Designing an antibody against a GntR family regulator

The target is a GntR family transcriptional regulator from Amycolatopsis: MASLNPDDPRAPFLQVAGGLRAAILSGEYAPGAQLPTYQELADSWGVAVNTAKSAVAHLREEGLVVIRHGKGSFVRTQPAEGDSAIRPEASGDERVWQAIAEIRKRLGEIERKLGEN

The starting antibody Fv has heavy (H:) and light (L:) chains, each numbered sequentially: VH: EVQLVESGGGLVQPGGSLRLSCAASGFTIEYRSMNWVRQAPGKGLEWVGEIQHEYQNYTTHYAESVKGRFTISRDDSKNSLYLQMNSLKTEDTAVYYCARLPPLFPARGKPYNYTDPWGQGTTVTVSS VL: DIVMTQTPLSLSVTPGQPASISCKSSQSLQFSKRHTRLNWVLQKPGQSPQRLIYEVSVRASGVPDRFSGSGSGTDFTLKISRVEAEDVGVYYCMQDLELPTFGQGTKLEIK

This is the structural model for those sequences.
Amino acid sequence: MASLNPDDPRAPFLQVAGGLRAAILSGEYAPGAQLPTYQELADSWGVAVNTAKSAVAHLREEGLVVIRHGKGSFVRTQPAEGDSAIRPEASGDERVWQAIAEIRKRLGEIERKLGEN
Amino acid sequence: EVQLVESGGGLVQPGGSLRLSCAASGFTIEYRSMNWVRQAPGKGLEWVGEIQHEYQNYTTHYAESVKGRFTISRDDSKNSLYLQMNSLKTEDTAVYYCARLPPLFPARGKPYNYTDPWGQGTTVTVSS
Amino acid sequence: DIVMTQTPLSLSVTPGQPASISCKSSQSLQFSKRHTRLNWVLQKPGQSPQRLIYEVSVRASGVPDRFSGSGSGTDFTLKISRVEAEDVGVYYCMQDLELPTFGQGTKLEIK
Repeated sequence: MASLNPDDPRAPFLQVAGGLRAAILSGEYAPGAQLPTYQELADSWGVAVNTAKSAVAHLREEGLVVIRHGKGSFVRTQPAEGDSAIRPEASGDERVWQAIAEIRKRLGEIERKLGEN
Repeated sequence: EVQLVESGGGLVQPGGSLRLSCAASGFTIEYRSMNWVRQAPGKGLEWVGEIQHEYQNYTTHYAESVKGRFTISRDDSKNSLYLQMNSLKTEDTAVYYCARLPPLFPARGKPYNYTDPWGQGTTVTVSS
Repeated sequence: DIVMTQTPLSLSVTPGQPASISCKSSQSLQFSKRHTRLNWVLQKPGQSPQRLIYEVSVRASGVPDRFSGSGSGTDFTLKISRVEAEDVGVYYCMQDLELPTFGQGTKLEIK
């Protein structure tokens, strides 16, 4: 069930991004899979379309999502390294995504302690 | 092999308390919302509540029938889910399952090819 | 809460024959233009429940193609094209548009 938590002090776009990040890191959205549209995300979370767009943009900055013009938003098939990190096994390797999840978890903990979630 | 195993069920008097545990293996619960579902003897399934993951600030939701009496918690480091049941009533008698219910949306353009596991259940009997 | 109503509540089918189960919700389960939050769950005798179908019509992993789901809005149907002995059990529709609720269940037996 997706919804904003009124007791969560984070901005709405961060809450939406958190739900999507968990879906990517759990493998519910596999590498190469297309995310729901901005309108679908907005409807799902009860937020404005621009909030959904900001959430996806946040995931793109984290290296979890790529945008394909005219096609939509997709889970990245390669690690969020430079363009020279093209490795076929990395696009489907659940171990790589789990390692990224651990790093993001530690970043989230640091941000919470700093009051910047 | 993905599994959920519940434990902690038993016989308890009305007004009593009981704590159920659910151990997950073959997958991590860390990035998943986890649920409790119950089934009274000879009856259908009833959702009890959920606890969301860290990225959703561990938000919980409960069925009205248990709100204020039941508390769901998790320990991601032990890959475990818990249900604290207080002020138990005879109508709480049921088999209790932990489960990973369907995601919000399946990915577009990709086959959905993982299973949503349910545990084997643990029996709670509330009787004088 | 969204009330889910199943019919029939019990069904006895000769092996090899089709079966059909209806589920009606007290309000539309359409979440967006592309998503409807209706699932089918099967509980075989002596076993825990398992998901059969999600998003009205999408079979979960390992579910045979003789199972199909259809419907929209408030009216949904699960069909089994040729019932087999292993299909016995109780079938539940379930919505997760908001706090999840289940139908009463339909017990399928072999005649």

Every structure and outcome described here comes from computation rather than measurement.

Problem: Does H:Phe105→Leu favour binding or disfavour it?

Solution: It favours predicted binding. In CDR-H3, phenylalanine lies against target Pro36 and Ser44. Leucine, in a shifted pose, meets Pro36 and Glu40 and keeps the backbone hydrogen bond to target Tyr29. The smaller nonpolar side chain may fit this surface more easily. This candidate becomes the parent sequence, on which further substitutions are made.

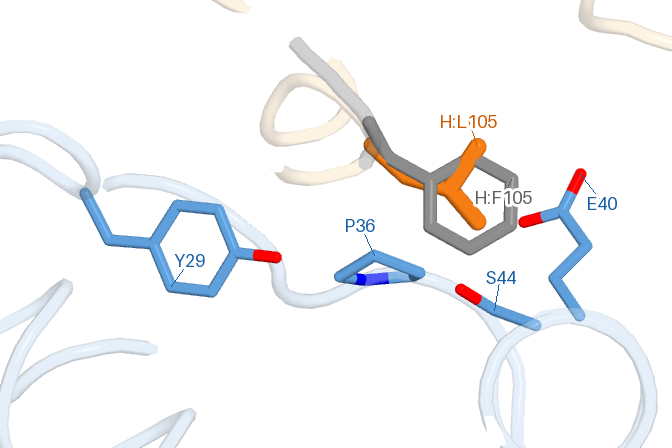
H:Phe105→Leu, with the old side chain gray, the new one orange, and target Tyr29, Pro36, Glu40 and Ser44 blue. Dashes in these pictures mark polar contacts in a single prediction; the discussion ignores those that don't recur across predictions.

Problem: Is H:Thr28→Asn with L:Glu98→Arg an improvement or a regression in binding?

Solution: Neither; it is predicted to perform on par, so the parent sequence stays. Position H:28 in CDR-H1 has no lasting target contact in either form, and L:98 in CDR-L3 only grazes target Met1 with either charge. Elsewhere, H:Arg32 gains contact with target Glu28.

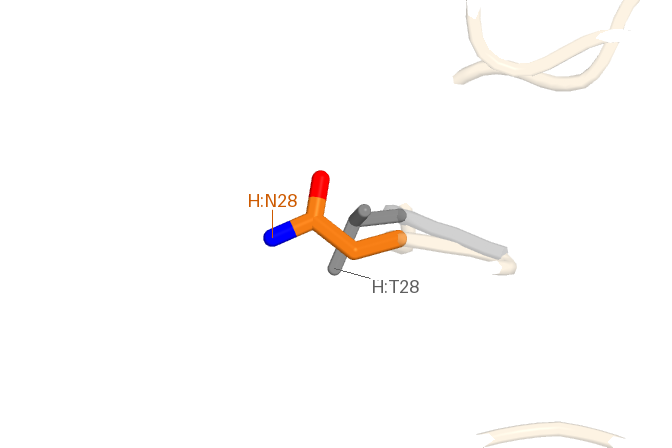
H:Thr28→Asn, with the old binder overlaid on the new pose and no target residue near enough to draw.

Problem: Tighter or looser binding after H:Tyr55→Phe?

Solution: Neither, really, in the prediction, and tyrosine stays. Both rings at this CDR-H2 position rest on Gly18, Arg21 and Ala22 of a target helix, while the backbone hydrogen-bonds to target Arg10. Phenylalanine adds target Leu25 as the pose shifts. The hydroxyl appears dispensable.

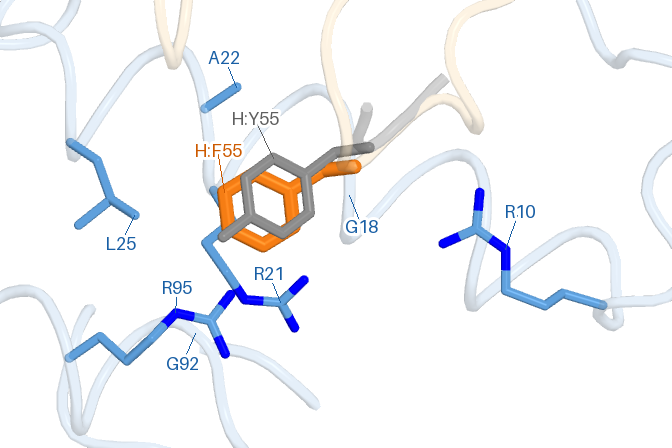
H:Tyr55→Phe among target residues including Arg10, Gly18, Arg21, Ala22 and Leu25.

Problem: Is complex formation favoured or disfavoured by H:Lys110→His?

Solution: Neither; modelled formation is about the same, and lysine stays. This CDR-H3 lysine only brushes target Ala33, and histidine makes no steady contact in the shifted pose. There seems to be little to lose here in this parent sequence.

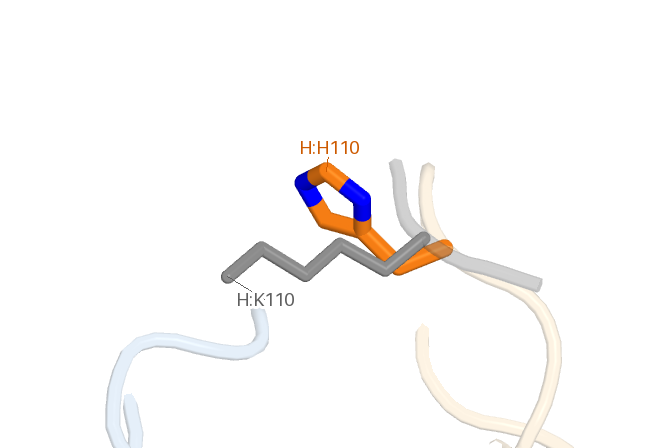
H:Lys110→His, with the old binder overlaid on the new pose and no target residue within drawing range.

Problem: Does H:Pro103→Leu favour binding or disfavour it?

Solution: It strongly favours predicted binding and joins the parent sequence. The CDR-H3 proline makes a backbone-to-backbone hydrogen bond with target Met1, whereas leucine packs against that residue. The pose moves: H:Lys110 settles onto target Gly32 and Ala33, and H:Arg108 leaves target Leu35 and Pro36. Removing the proline ring may let the loop reseat while supplying a larger nonpolar partner for methionine.

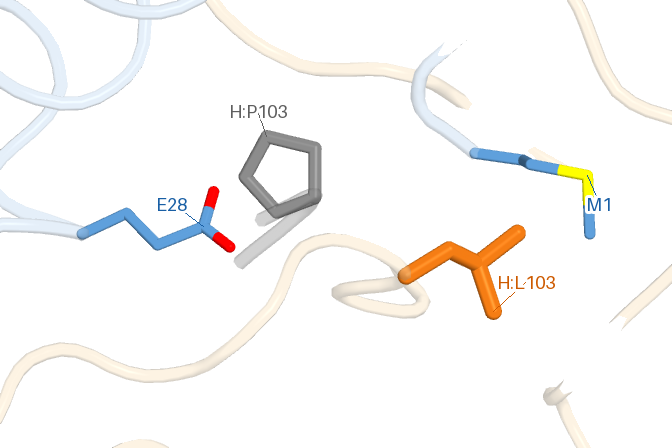
H:Pro103→Leu beside target Met1 and Glu28.

Problem: In terms of binding, is H:Arg32→Thr an improvement or a regression?

Solution: Neither; the prediction is level, and arginine stays. In CDR-H1, arginine lies against target Ser26 and hydrogen-bonds to its backbone, while the shorter threonine hardly reaches it. Other contacts with target Met1 and Ala2 also go, but new hydrogen bonds, from H:Asn57 to target Asp8 and from the H:Leu103 backbone to target Glu28, may compensate.

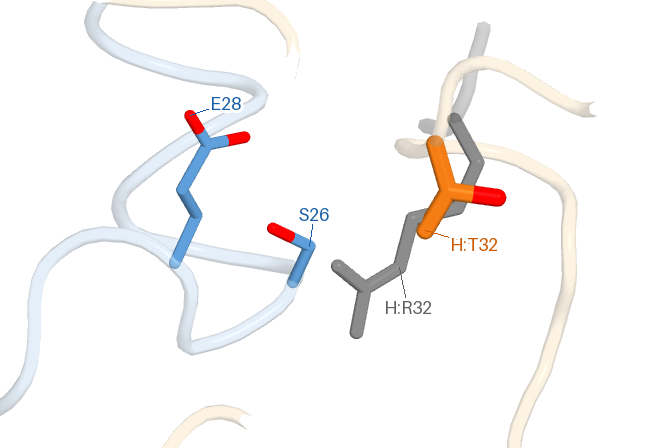
H:Arg32→Thr beside target Ser26 and Glu28.

Problem: Tighter or looser binding after H:Thr28→Trp?

Solution: Looser, as computed, so threonine stays. Neither residue holds a steady target contact, which suggests an indirect effect of the bulky ring. H:Arg32 trades its hydrogen bond to the target Ser26 backbone for a salt bridge with target Glu28. H:Glu50 and H:Gln52 lose hydrogen bonds to the target Met1 backbone, and a new backbone bond between H:Leu103 and target Ala2 apparently does not make up for them.

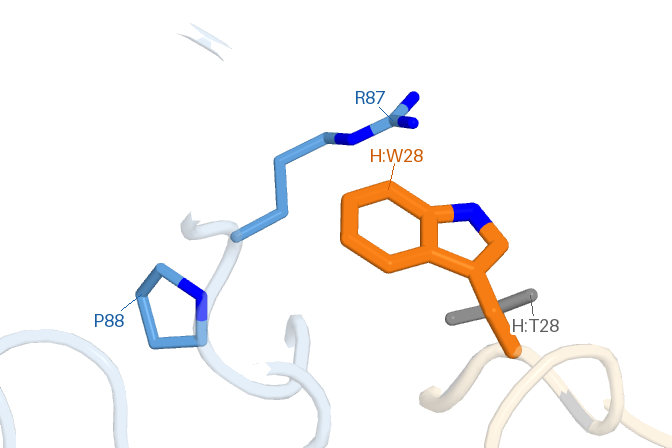
H:Thr28→Trp near target Arg87 and Pro88, with the old binder overlaid on the new pose.

Problem: Is complex formation favoured or disfavoured by H:Lys110→Trp?

Solution: Disfavoured in the prediction, so lysine stays. Since H:Pro103→Leu, lysine rests on target Gly32 and Ala33. Tryptophan loses both contacts, although H:Thr59 gains one with target Asn5. Histidine may have been tolerated earlier because lysine was not yet engaged, though the greater bulk of tryptophan could also matter.

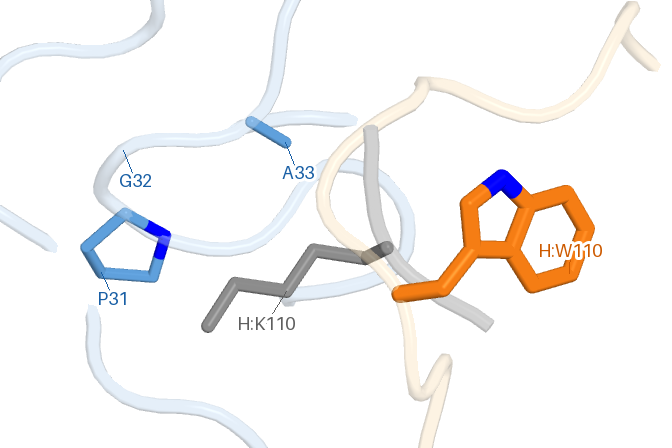
H:Lys110→Trp beside target Pro31, Gly32 and Ala33.

Problem: Does H:Arg108→Ser favour binding or disfavour it?

Solution: Neither, it seems from the prediction, and arginine stays. Serine gives up packing against target Gln34 but preserves the backbone-to-backbone hydrogen bond with it, while H:Glu50 gains contact with target Met1. This CDR-H3 position probably works mainly through its backbone in this parent sequence.

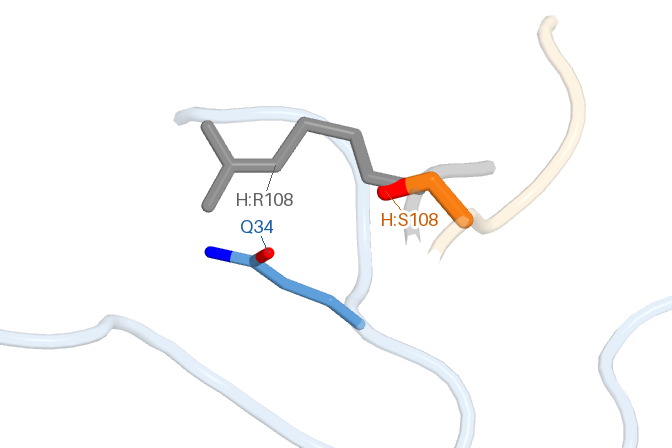
H:Arg108→Ser beside target Gln34.

Problem: Is H:Glu54→Ile with L:Phe31→Ile an improvement or a regression in binding?

Solution: A predicted improvement, and both substitutions enter the parent sequence. In CDR-H2, glutamate has no steady contact, and isoleucine just grazes target Glu109. In CDR-L1, isoleucine keeps the phenylalanine's contacts with target Asp43 and Ser44 but drops Glu40. Elsewhere, H:Tyr55 gains target Leu25 and H:Arg108 regains target Leu35 and Pro36, while H:Asn57 leaves target Asp8 and H:Lys110 leaves target Ala33. Removing a negative charge near Glu109 could help, as could a smaller light-chain residue, but neither change is tested alone.

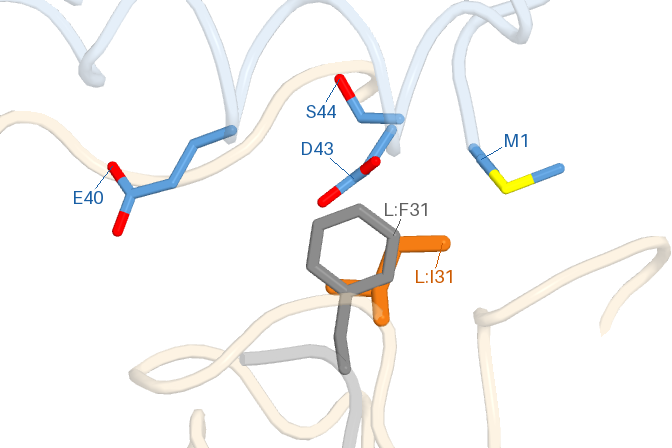
L:Phe31→Ile with target Met1, Glu40, Asp43 and Ser44.

Problem: Tighter or looser binding after H:Glu30→Arg with H:Leu104→Asp?

Solution: Much looser, as modelled, and neither is kept. In CDR-H1, glutamate forms a salt bridge with target Lys105, which the positive arginine cannot replace. In CDR-H3, leucine rests on target Ala2, whereas aspartate contacts target Met1 and hydrogen-bonds to its backbone. The pose shifts, and H:Leu105 loses target Pro36 and Glu40, its backbone hydrogen bond to target Tyr29 passing to H:Pro106. The broken charge pair, the new charge at a nonpolar contact, or both may be responsible.

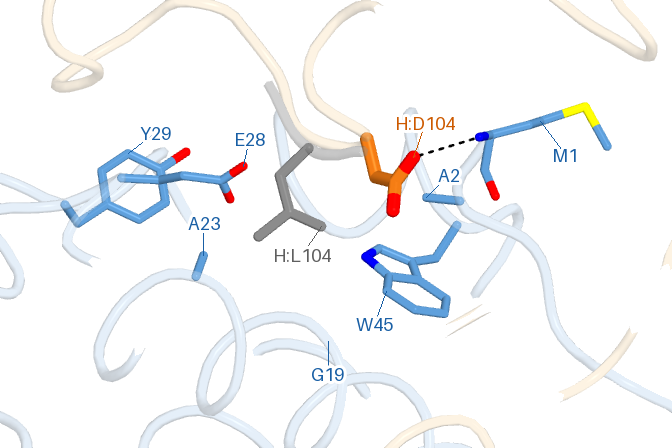
H:Leu104→Asp among target residues including Met1, Ala2, Glu28, Tyr29 and Trp45.

Problem: Is complex formation favoured or disfavoured by H:Tyr55→His with H:Ala107→Lys?

Solution: Strongly disfavoured in the prediction, so the parent sequence stands. Histidine keeps most of tyrosine's contacts and adds a hydrogen bond to target Arg21, but loses target Gly108 and the hydrogen bond to the target Lys105 backbone. In CDR-H3, lysine keeps alanine's contact with target Tyr29 and adds Ala33, and the pose shifts. The contacts alone do not explain so large a drop. A smaller, more polar ring may suit the helix poorly, or a long charged side chain may crowd the loop.

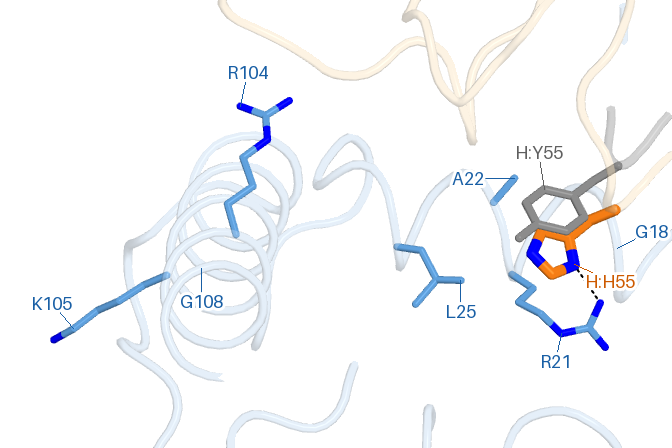
H:Tyr55→His with target Gly18, Arg21, Ala22, Leu25, Arg104, Lys105 and Gly108.

Problem: Does H:Tyr31→Val with H:Ile54→Leu favour binding or disfavour it?

Solution: Neither, by the prediction, and the pair is not carried forward. In CDR-H1, valine keeps target Leu25 and Ser26 but no longer reaches Ala22. Leucine at H:54 remains peripheral, skimming target Arg104 and Glu109. H:Arg108 loses target Leu35 and Pro36, perhaps offset by H:Pro102 meeting target Glu28 and L:Ser32 hydrogen-bonding to target Glu40.

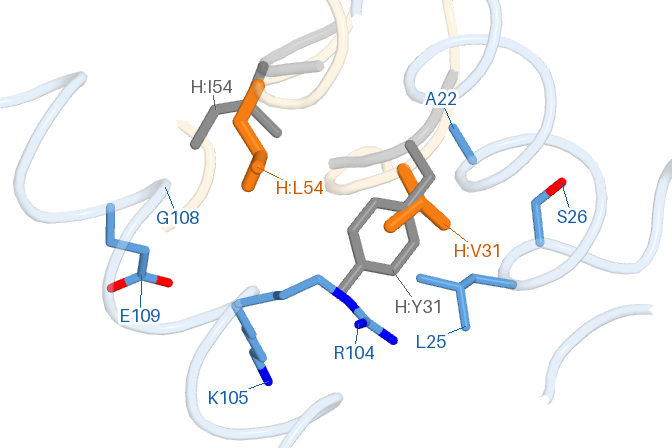
H:Tyr31→Val and H:Ile54→Leu among target residues including Ala22, Leu25, Ser26, Arg104 and Glu109.

Problem: In the current parent sequence, is H:Tyr55→Phe an improvement or a regression in binding?

Solution: Neither; it is again predicted to be on par, and tyrosine stays. Phenylalanine retains target Arg10, Gly18, Arg21, Ala22 and Leu25, but loses Gly108 and the hydrogen bond to the Lys105 backbone. Histidine loses the same contacts, so those losses alone are unlikely to explain that candidate's steep decline.

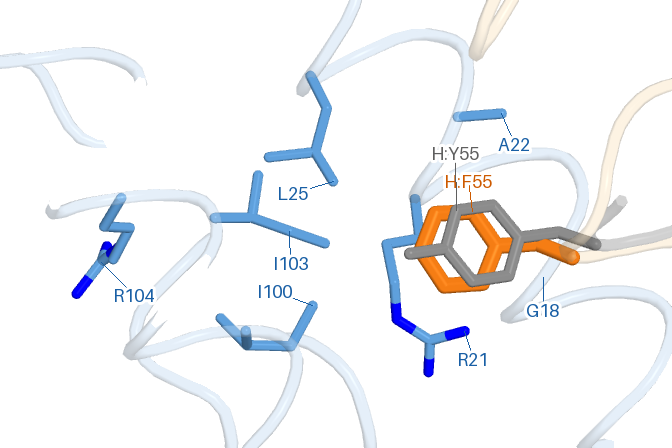
H:Tyr55→Phe among target residues including Gly18, Arg21, Ala22, Leu25 and Arg104.

The best design carries H:Glu54→Ile, H:Pro103→Leu, H:Phe105→Leu and L:Phe31→Ile. Its predicted binding is far better than that of the starting antibody, and its interface is modelled with confidence.

Its sequence is: VH: EVQLVESGGGLVQPGGSLRLSCAASGFTIEYRSMNWVRQAPGKGLEWVGEIQHIYQNYTTHYAESVKGRFTISRDDSKNSLYLQMNSLKTEDTAVYYCARLPLLLPARGKPYNYTDPWGQGTTVTVSS VL: DIVMTQTPLSLSVTPGQPASISCKSSQSLQISKRHTRLNWVLQKPGQSPQRLIYEVSVRASGVPDRFSGSGSGTDFTLKISRVEAEDVGVYYCMQDLELPTFGQGTKLEIK

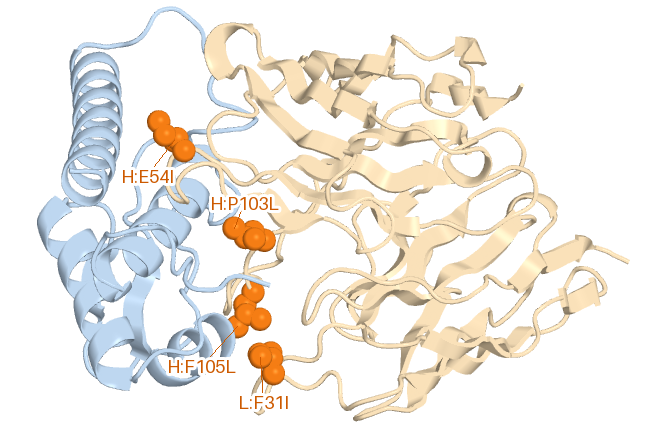
The final complex, with the target pale blue, the binder pale orange and the side chains that differ from the start as orange spheres.

Against this target, the predictions favour a CDR-H3 with aliphatic side chains: leucine at H:103, the largest gain from a single substitution, and leucine at H:105 against target Pro36. Backbone hydrogen bonds from H:105 to target Tyr29 and from H:108 to target Gln34 hold the loop in the model, with either arginine or serine serving at H:108. At H:55, tyrosine or phenylalanine suits the target helix from Gly18 to Leu25. Isoleucines at H:54 and L:31 are favoured as a pair. The best model also pairs H:Glu30 with target Lys105, H:Arg32 with target Glu28 and L:Arg34 with target Glu40, although threonine is tolerated at H:32 and L:34 is untested.

The predictions disfavour tryptophan at H:28 or H:110. They weigh most heavily against H:Arg30 combined with H:Asp104 and against H:His55 combined with H:Lys107, without settling which member of either pair does the harm.